Teaching a Small Helical Protein to Hold a Metal-Sensitive Transcriptional Regulator

The target is a metal-sensitive transcriptional regulator from a Chloroflexota bacterium, shown here as a chain that may be only one domain of the protein.

Target sequence: MQTTADRERNFRHSYTKDRRELLNRLNRIEGQVRGIRRLIGDEAYCLDVLQQVEAMTAAADQVALLLLEDHIDGCLTHAIESGEGAPYVNEVMSVVRRAMGRRTARRGVAKGARPG

The binder is an 84-residue minibinder built from helices.

Starting design: SKEEVAELLREAVDEYEDDPEALFDVVSELYEEIEKEDVSPSEKNIMAAMIAMAFEFVLLIILSGDGDRYREFFERNIDRLVAR

Structure prediction before any mutation:
Amino acid sequence: MQTTADRERNFRHSYTKDRRELLNRLNRIEGQVRGIRRLIGDEAYCLDVLQQVEAMTAAADQVALLLLEDHIDGCLTHAIESGEGAPYVNEVMSVVRRAMGRRTARRGVAKGARPG
Amino acid sequence: SKEEVAELLREAVDEYEDDPEALFDVVSELYEEIEKEDVSPSEKNIMAAMIAMAFEFVLLIILSGDGDRYREFFERNIDRLVAR
């Protein structure tokens, strides 16, 4: 039997089903960070270091994707059952805006800075 | 209606799945129109959940770089919401 408090608790920890996988991925990222520090300390070839940094970034993105997938399932269910869809929309919009700012910076072009 | 919103969101994803900035703008515009609709609070809440799902899909595109990877996930969740 699920109460409102139980549903809210499950919602806040929607990633629990993937907890072991998430922590394993973070352990690998820790190893990657240590590897990058060693390469820089050993004055390794710049492009080898960059390649490892890119690999670490990709690994971090996979952690974020797994978290987001888990979060979406829980949040959509919660928003529908609670009637709190509008507040949820606003929360998601703010997250997306921040992520778009990072993507635009990575491409080196802001939306309004296009030539032409 | 929630069915109309679902159709519009599917069309937007078809058009802009490789352009998350454009998709964000289109979804935002649709959300503003939904806020003006004179429909039941329950239907309005479902439509809001669909909008949230679309924004989550934009985020999935940004993080993965591959909108096609999450297309089926998006479609399943929209179908669940329409069925409500």
């Amino acid at each position: 039997m699920q109460t409102t408090a139980d549903r809210e608790r499950n919602f806040r920890h929607s990633y629990t089903k993937d907890r072991r996988e998430l922590l394993n991925r973070l352990n690998r990222i820790e190893g990657q960070v240590r590897g990058i520090r060693r390469l820089i300390g050993d004055e390794a070839y710049c492009l080898d270091v960059l390649q490892q940094v890119e690999a670490m970034t990709a690994a971090a993105d996979q952690v974020a994707l797994l978290l987001l997938e888990d979060h979406i399932d829980g949040c959509l269910t919660h928003a529908i059952e609670s009637g709190e869809g509008a507040p949820y929309v606003n929360e998601v919009m703010s997250v997306v805006r921040r992520a778009m700012g990072r993507r635009t910076a990575r491409r080196g072009v802001a939306k309004g800075a296009r030539p032409g | 209606s929630k069915e109309e919103v679902a159709e519009l969101l599917r069309e937007a994803v078809d058009e802009y799945e490789d352009d998350p900035e454009a998709l964000f703008d289109v979804v935002s515009e649709l959300y503003e129109e939904i806020e003006k609709e004179d429909v039941s609070p329950s239907e309005k809440n479902i439509m809001a959940a669909m909008i949230a799902m679309a924004f989550e899909f934009v985020l999935l595109i940004i993080l993965s770089g591959d909108g096609d990877r999450y297309r089926e996930f998006f479609e399943r969740n929209i179908d669940r919401l329409v069925a409500r």

Every structure and every change in binding described here comes from a computer model judging predicted interfaces; nothing has been measured.

In the starting model, helix 3 of the binder lies at the center of the interface. Its L59, L60 and M53 rest on the target's nonpolar L68, I72, L76 and V95, while F55 meets V89, V92 and M93. Helix 2 covers one end, where F24 touches the target's V96, R97 and M100, and E21 forms a salt bridge with R107. Helix 4 covers another stretch, with F73 against I72 and R80 paired with D73. This design is the first parent sequence. Each variant below is compared with the parent sequence of the moment, and its replacements are carried forward only if the answer says so.

What happens when E21→Q in helix 2, N45→Q in helix 3 and L81→M in helix 4 are made together?

Prediction: Computed binding goes down, and the parent sequence stays. In the parent, E21 pairs with the target's R107, the side chain of N45 hydrogen-bonds to the backbone of A79, I80 and G85, and L81 touches I80. The model finds no dependable placement for the variant. E21→Q removes the charge that R107 pairs with, which may contribute, but the three effects can't be separated.

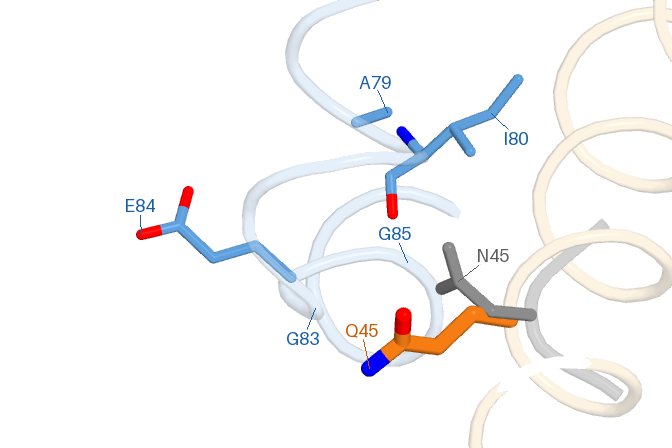
Close-up of N45→Q beside target residues A79, I80, G83, E84 and G85, with the old side chain gray, the new one orange and the target blue. Here and below, any dashes link polar atoms that lie close in one sampled model; some don't hold up in repeat predictions, and the text doesn't count them.

Can helix 3 accept L59→M together with I61→R?

Prediction: The pair is computed to be unfavorable, so neither replacement is kept. L59 sits against the target's L68 and V95, whereas I61 has no lasting contact with the target. The variant's pose is too uncertain to show where M59 or R61 would go. Perhaps placing a charge at 61 disturbs a nonpolar neighborhood, though L59→M could equally be responsible.

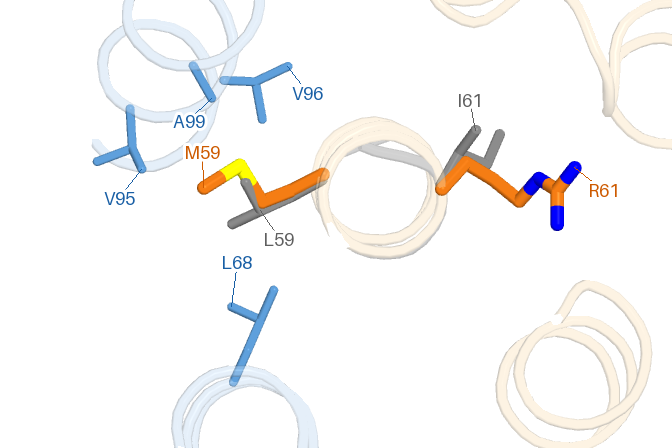
Close-up of L59→M and I61→R near target residues L68, V95, V96 and A99.

What if E21→K reverses a charge in helix 2, while V58→A trims helix 3 and R84→Q neutralizes the C-terminal residue?

Prediction: This variant is predicted to bind worse, and the parent sequence is unchanged. E21 pairs with the target's R107, V58 touches V96, and R84 lies on I80. None of the new contacts can be read reliably. A likely contributor is K21, whose positive charge would face the like charge of R107, but the other two replacements may matter as well.

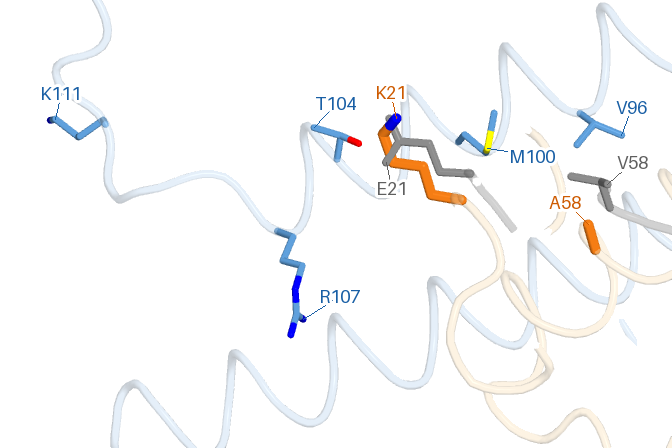
Close-up of E21→K and V58→A near target residues V96, M100, T104, R107 and K111.

How does the interface take Y31→M in helix 2 with E56→L and L60→F in helix 3?

Prediction: Badly: the trio is predicted to be strongly deleterious and is dropped. Y31 rests on the target's V89 and M93, E56 touches I72 and V92 and hydrogen-bonds to Y88, and L60 meets L68 and I72. The variant yields no trustworthy pose. The larger ring of F60 may fit poorly between its neighbors, but nothing here singles out one replacement.

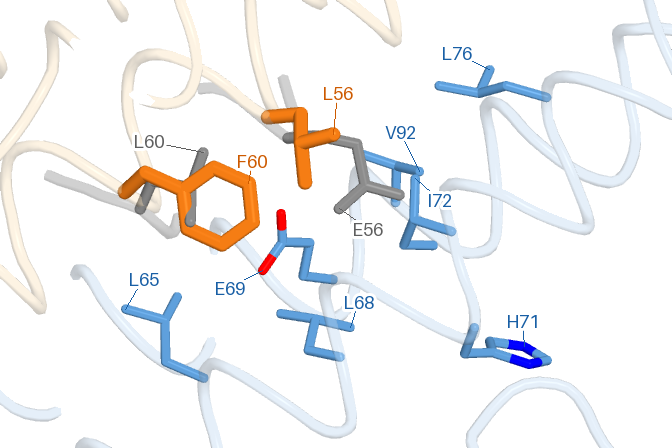
Close-up of E56→L and L60→F near target residues L65, L68, E69, H71, I72, L76 and V92.

Would more aromatic surface help helix 3, through F55→Y, V58→W and I62→Y?

Prediction: The variant underperforms the parent sequence in silico, which therefore stands. F55 covers the target's V89, V92 and M93, V58 touches V96, and I62 reaches A99, M100 and R103. With the new side chains the model can't settle the interface. Added bulk at 58 and 62 may be hard to accommodate, although the combined test leaves that open.

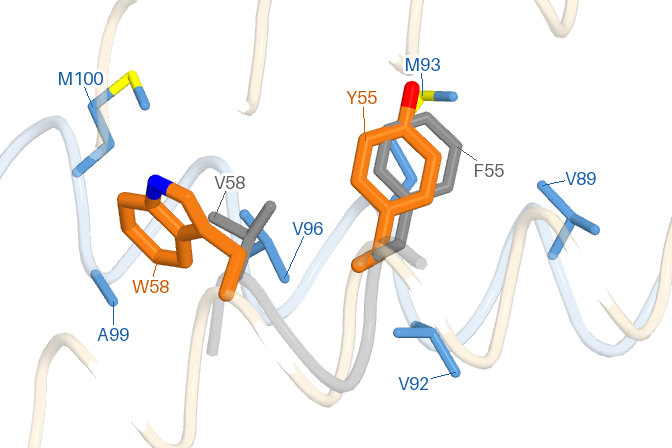
Close-up of F55→Y and V58→W near target residues V89, V92, M93, V96, A99 and M100.

What do R80→M in helix 4 and R84→H at the C-terminus do together?

Prediction: Computed binding goes up, and both replacements enter the parent sequence. R80 gives up its salt bridge with the target's D73 and its hydrogen bond to T77, and M80 keeps only a marginal contact with L76. H84 still lies against I80, as R84 did. The contacts don't explain the gain, which belongs to the pair rather than to either residue.

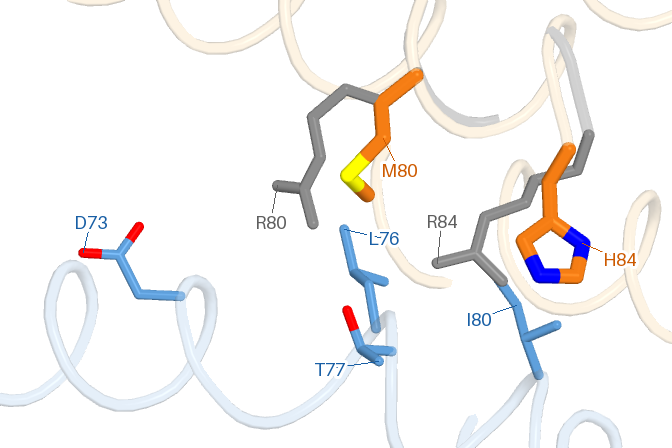
Close-up of R84→H and R80→M near target residues D73, L76, T77 and I80.

Still in helix 4, what follows from R71→L and F73→R?

Prediction: The pair is computed to be highly unfavorable, and the parent sequence keeps R71 and F73. R71 has no lasting contact with the target, while F73 rests on the target's I72. No reliable new contacts emerge. Exchanging an aromatic side chain for a charged one beside I72 is a plausible cause, though R71→L is not ruled out.

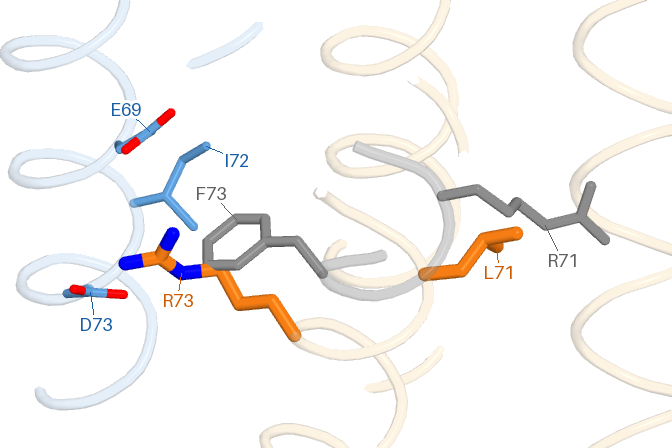
Close-up of F73→R and R71→L near target residues E69, I72 and D73.

Can three nonpolar residues be reshaped at once, with F24→V in helix 2 and M53→I and L60→A in helix 3?

Prediction: Far worse predicted binding is the result, so the parent sequence remains. F24 covers the target's M93, V96 and M100, M53 touches I72 and L76, and L60 lies on L68. The model loses confidence in the whole arrangement. V24 and A60 are both smaller than the residues they replace, so lost nonpolar contact is a reasonable suspicion, shared among the three sites.

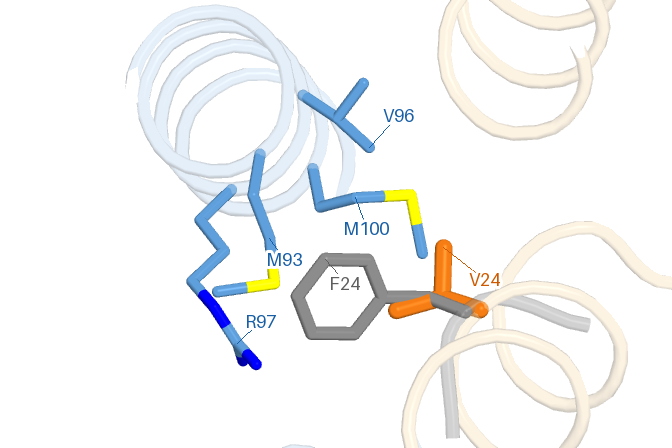
Close-up of F24→V near target residues M93, V96, R97 and M100.

What if E21→N and F24→L alter helix 2 while F55→W enlarges a helix 3 side chain?

Prediction: The variant is predicted to be severely deleterious and is not adopted. In the current parent, E21 touches the target's M100 and hydrogen-bonds to T104, F24 covers M93, V96 and M100, and F55 meets V89, V92 and M93. Their replacements have no dependable placement. Losing the aromatic ring at 24 may hurt, but the data don't isolate it.

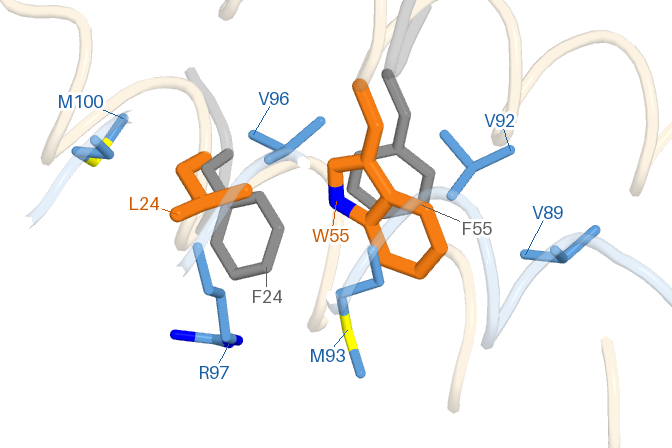
Close-up of F55→W and F24→L near target residues V89, V92, M93, V96, R97 and M100.

How does helix 3 respond to F55→M, E56→I and L60→M?

Prediction: This variant outperforms the parent sequence in silico, and all three replacements are carried forward. M55 keeps only M93 of the target residues F55 touched. I56 gives up the hydrogen bond to Y88 but holds I72 and V92 and adds L68, while M60 reaches L65 as well as L68. A nonpolar I56 plausibly suits those nonpolar neighbors better than a charged glutamate, yet the gain belongs to the trio.

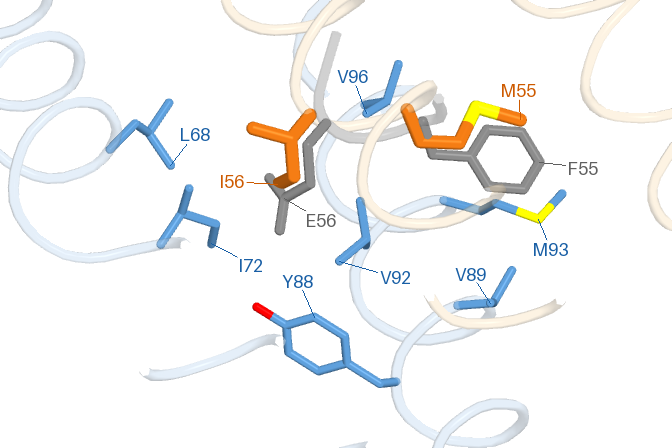
Close-up of E56→I and F55→M near target residues L68, I72, Y88, V89, V92, M93 and V96.

What becomes of the new parent with E21→Y, F24→L and I56→Q?

Prediction: Computed binding drops steeply, and none of the three is kept. E21 hydrogen-bonds to the target's T104, F24 covers M93, V96, R97 and M100, and I56 sits among L68, I72 and V92. The variant's interface can't be placed with confidence. Polar Q56 probably suits that nonpolar pocket poorly, but the helix 2 replacements may share the blame.

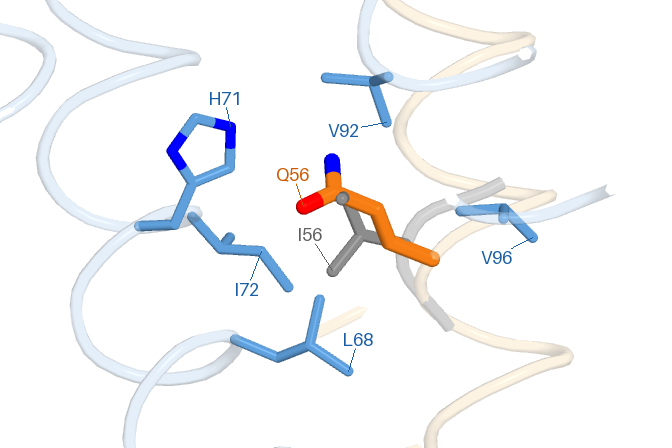
Close-up of I56→Q near target residues L68, H71, I72, V92 and V96.

Do D25→E in helix 2 and A49→V in helix 3 make a difference?

Prediction: The pair is predicted to be neutral, and the parent sequence keeps D25 and A49. Residue 25 has no lasting contact with the target either way. A49 touches the target's I80, and the larger V49 also reaches L76 and A79. Those extra contacts bring no computed advantage, a reminder that touching more residues need not mean better predicted binding.

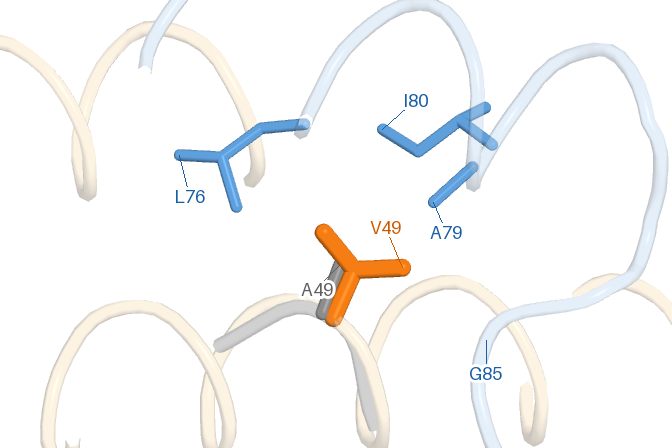
Close-up of A49→V near target residues L76, A79, I80 and G85.

Can N45→I in helix 3 and R69→H in helix 4 replace two polar side chains?

Prediction: The variant is predicted to bind far worse, so both originals stay. The side chain of N45 hydrogen-bonds to the backbone of the target's I80 and G85 and rests on G83, while R69 only grazes Q62. No firm pose replaces these contacts. Isoleucine's side chain can't hydrogen-bond, which is a likely contributor, though R69→H is tested alongside it.

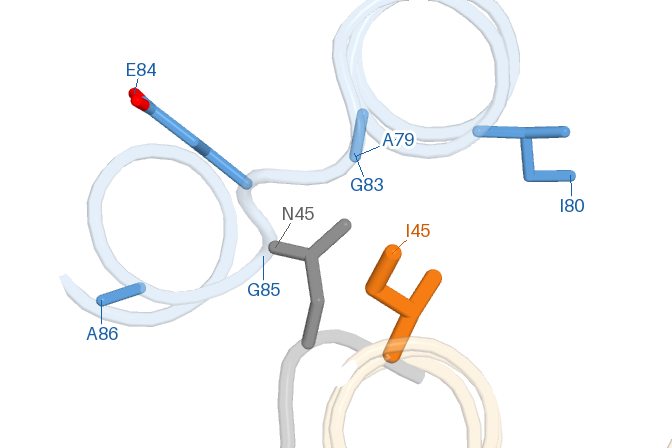
Close-up of N45→I near target residues A79, I80, G83, E84, G85 and A86.

What do L8→R in helix 1, I51→T in helix 3 and L81→I in helix 4 achieve together?

Prediction: The trio is computed to be favorable, and all three replacements join the parent sequence. Residue 8 has no lasting contact with the target before or after. T51 still touches the target's V89, and I81 still rests on L76 and I80. With these contacts unchanged, the interface offers no explanation for the gain, and no one replacement can claim it.

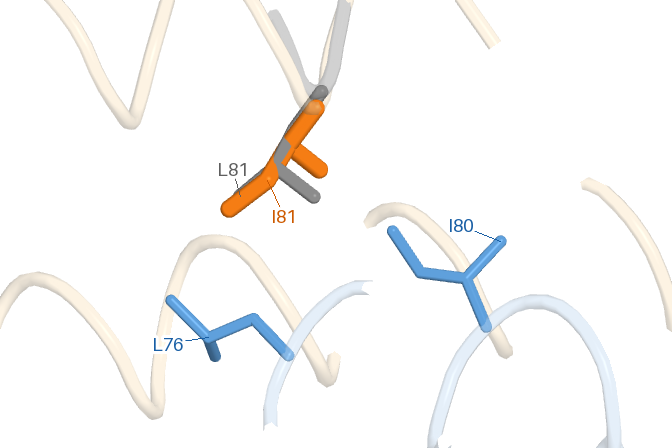
Close-up of L81→I near target residues L76 and I80.

Does I56→Y in helix 3, joined by S64→N and, in helix 4, M80→K, improve on that?

Prediction: No: the variant underperforms by a wide margin, and the parent sequence holds. Y56 keeps I56's contacts with the target's L68, I72 and V92 and adds a hydrogen bond to Y88. N64 still touches L65, but K80 loses M80's contact with D73. The added hydrogen bond clearly doesn't rescue the combination, and the contacts don't fully account for so large a drop.

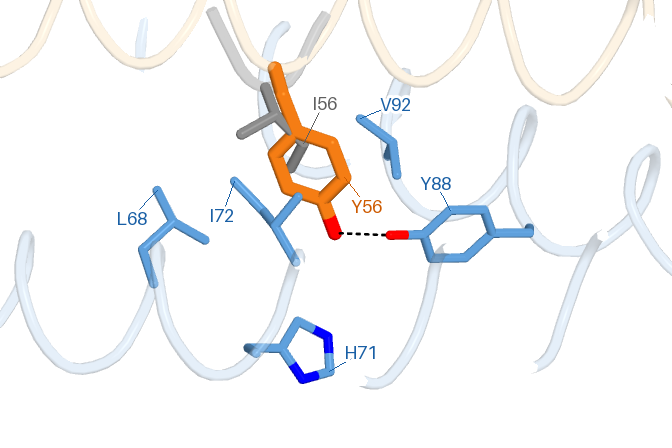
Close-up of I56→Y near target residues L68, H71, I72, Y88 and V92.

What if neighboring alanines in helix 3 diverge, through A48→G and A49→I?

Prediction: The pair is predicted to be deleterious, and both alanines remain. A48 touches the target's G85, a contact G48 gives up for a faint one with V89. I49 spreads from I80 to L76, A79 and G85. Elsewhere, F24 loses M93 and T51 loses V89. The larger I49 may shift the surrounding contacts, but A48→G could do so too.

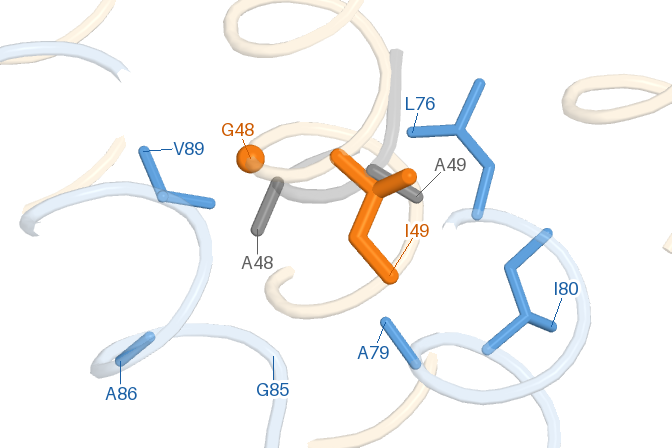
Close-up of A49→I and A48→G near target residues L76, A79, I80, G85, A86 and V89.

Can F24→L, I62→V and L63→M tune the nonpolar contacts more gently?

Prediction: Computed binding goes down, so the parent sequence is retained. L24 keeps the target's V96 and M100 but loses M93, and V62 keeps M100 and R103 but loses A99. M63 holds D61 and L65 and adds A64. Smaller side chains at 24 and 62 plausibly cover less of the target, though the three changes can't be weighed separately.

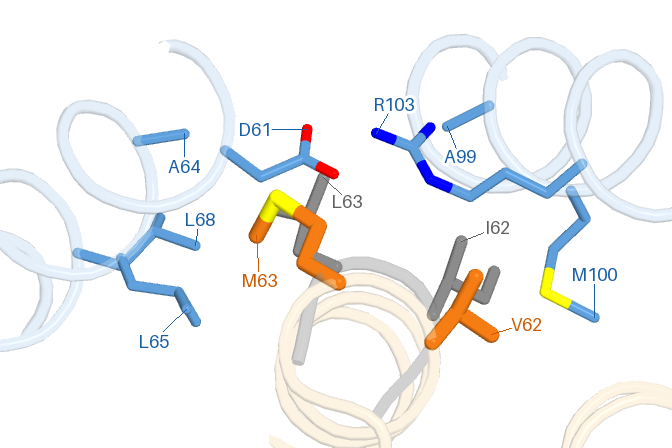
Close-up of L63→M and I62→V near target residues D61, A64, L65, L68, A99, M100 and R103.

What happens with I56→N in helix 3 and F73→E in helix 4?

Prediction: The pair is computed to be strongly unfavorable and is rejected. I56 lies against the target's L68, I72 and V92, and F73 touches E69 and I72. The model gives no dependable view of either new side chain. Both replacements put a polar or charged group where a nonpolar one had been, and E73 would also sit near the like-charged E69; either could contribute.

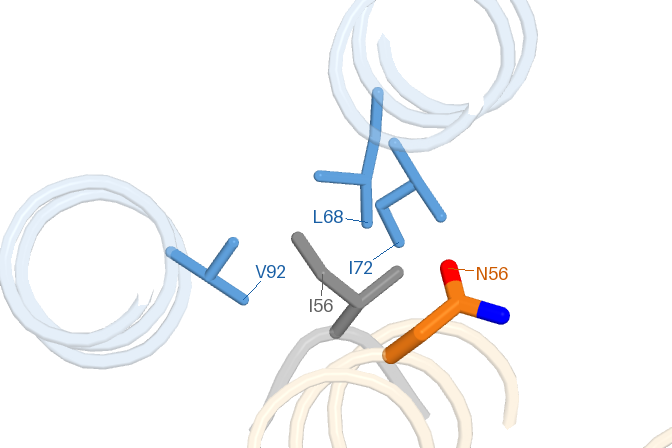
Close-up of I56→N near target residues L68, I72 and V92.

The best design overall is therefore the parent sequence that gained L8→R, I51→T and L81→I, on top of F55→M, E56→I, L60→M, R80→M and R84→H. It is predicted to bind far better than the starting design, with a confidently modelled interface.

Final design: SKEEVAERLREAVDEYEDDPEALFDVVSELYEEIEKEDVSPSEKNIMAAMTAMAMIFVLMIILSGDGDRYREFFERNIDMIVAH

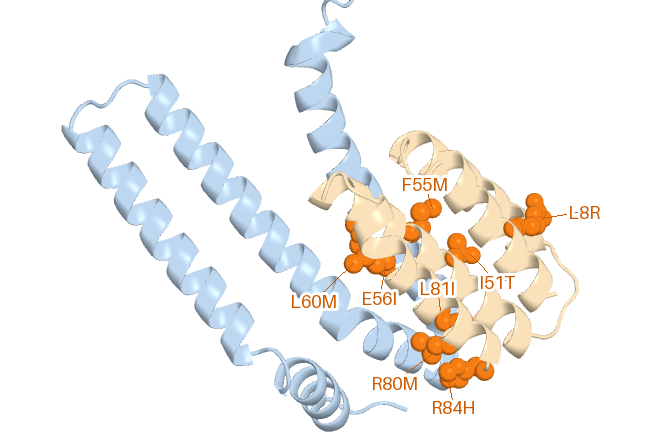
The whole final complex, with the target pale blue, the binder pale orange and the side chains that differ from the start shown as orange spheres.

What does this target want from a binder? The predictions favor a largely nonpolar helix 3 laid along the target's L65, L68, I72, V92 and V96. At binder position 56, isoleucine belongs to a favorable variant, while leucine, glutamine, tyrosine and asparagine all appear in strongly unfavorable ones. Methionine at 55 and 60 arrives with that isoleucine; tyrosine or tryptophan at 55, and phenylalanine or alanine at 60, appear only in losing combinations. Keeping V58 and I62 is also the safer choice.

In helix 2, the predictions favor phenylalanine at 24, against M93, V96 and M100, and glutamate at 21, near M100 and T104. In helix 4, F73 is best left aromatic, since both charged substitutes accompany large losses. N45 deserves protection for its hydrogen bonds to the target's backbone: neither a longer amide nor a nonpolar side chain does well there. Position 49 tolerates valine without gaining from it.

At the edge, methionine at 80, isoleucine at 81 and histidine at 84 come with gains that the contacts don't explain. Every variant combines replacements, so these preferences remain tentative until each change is tested alone.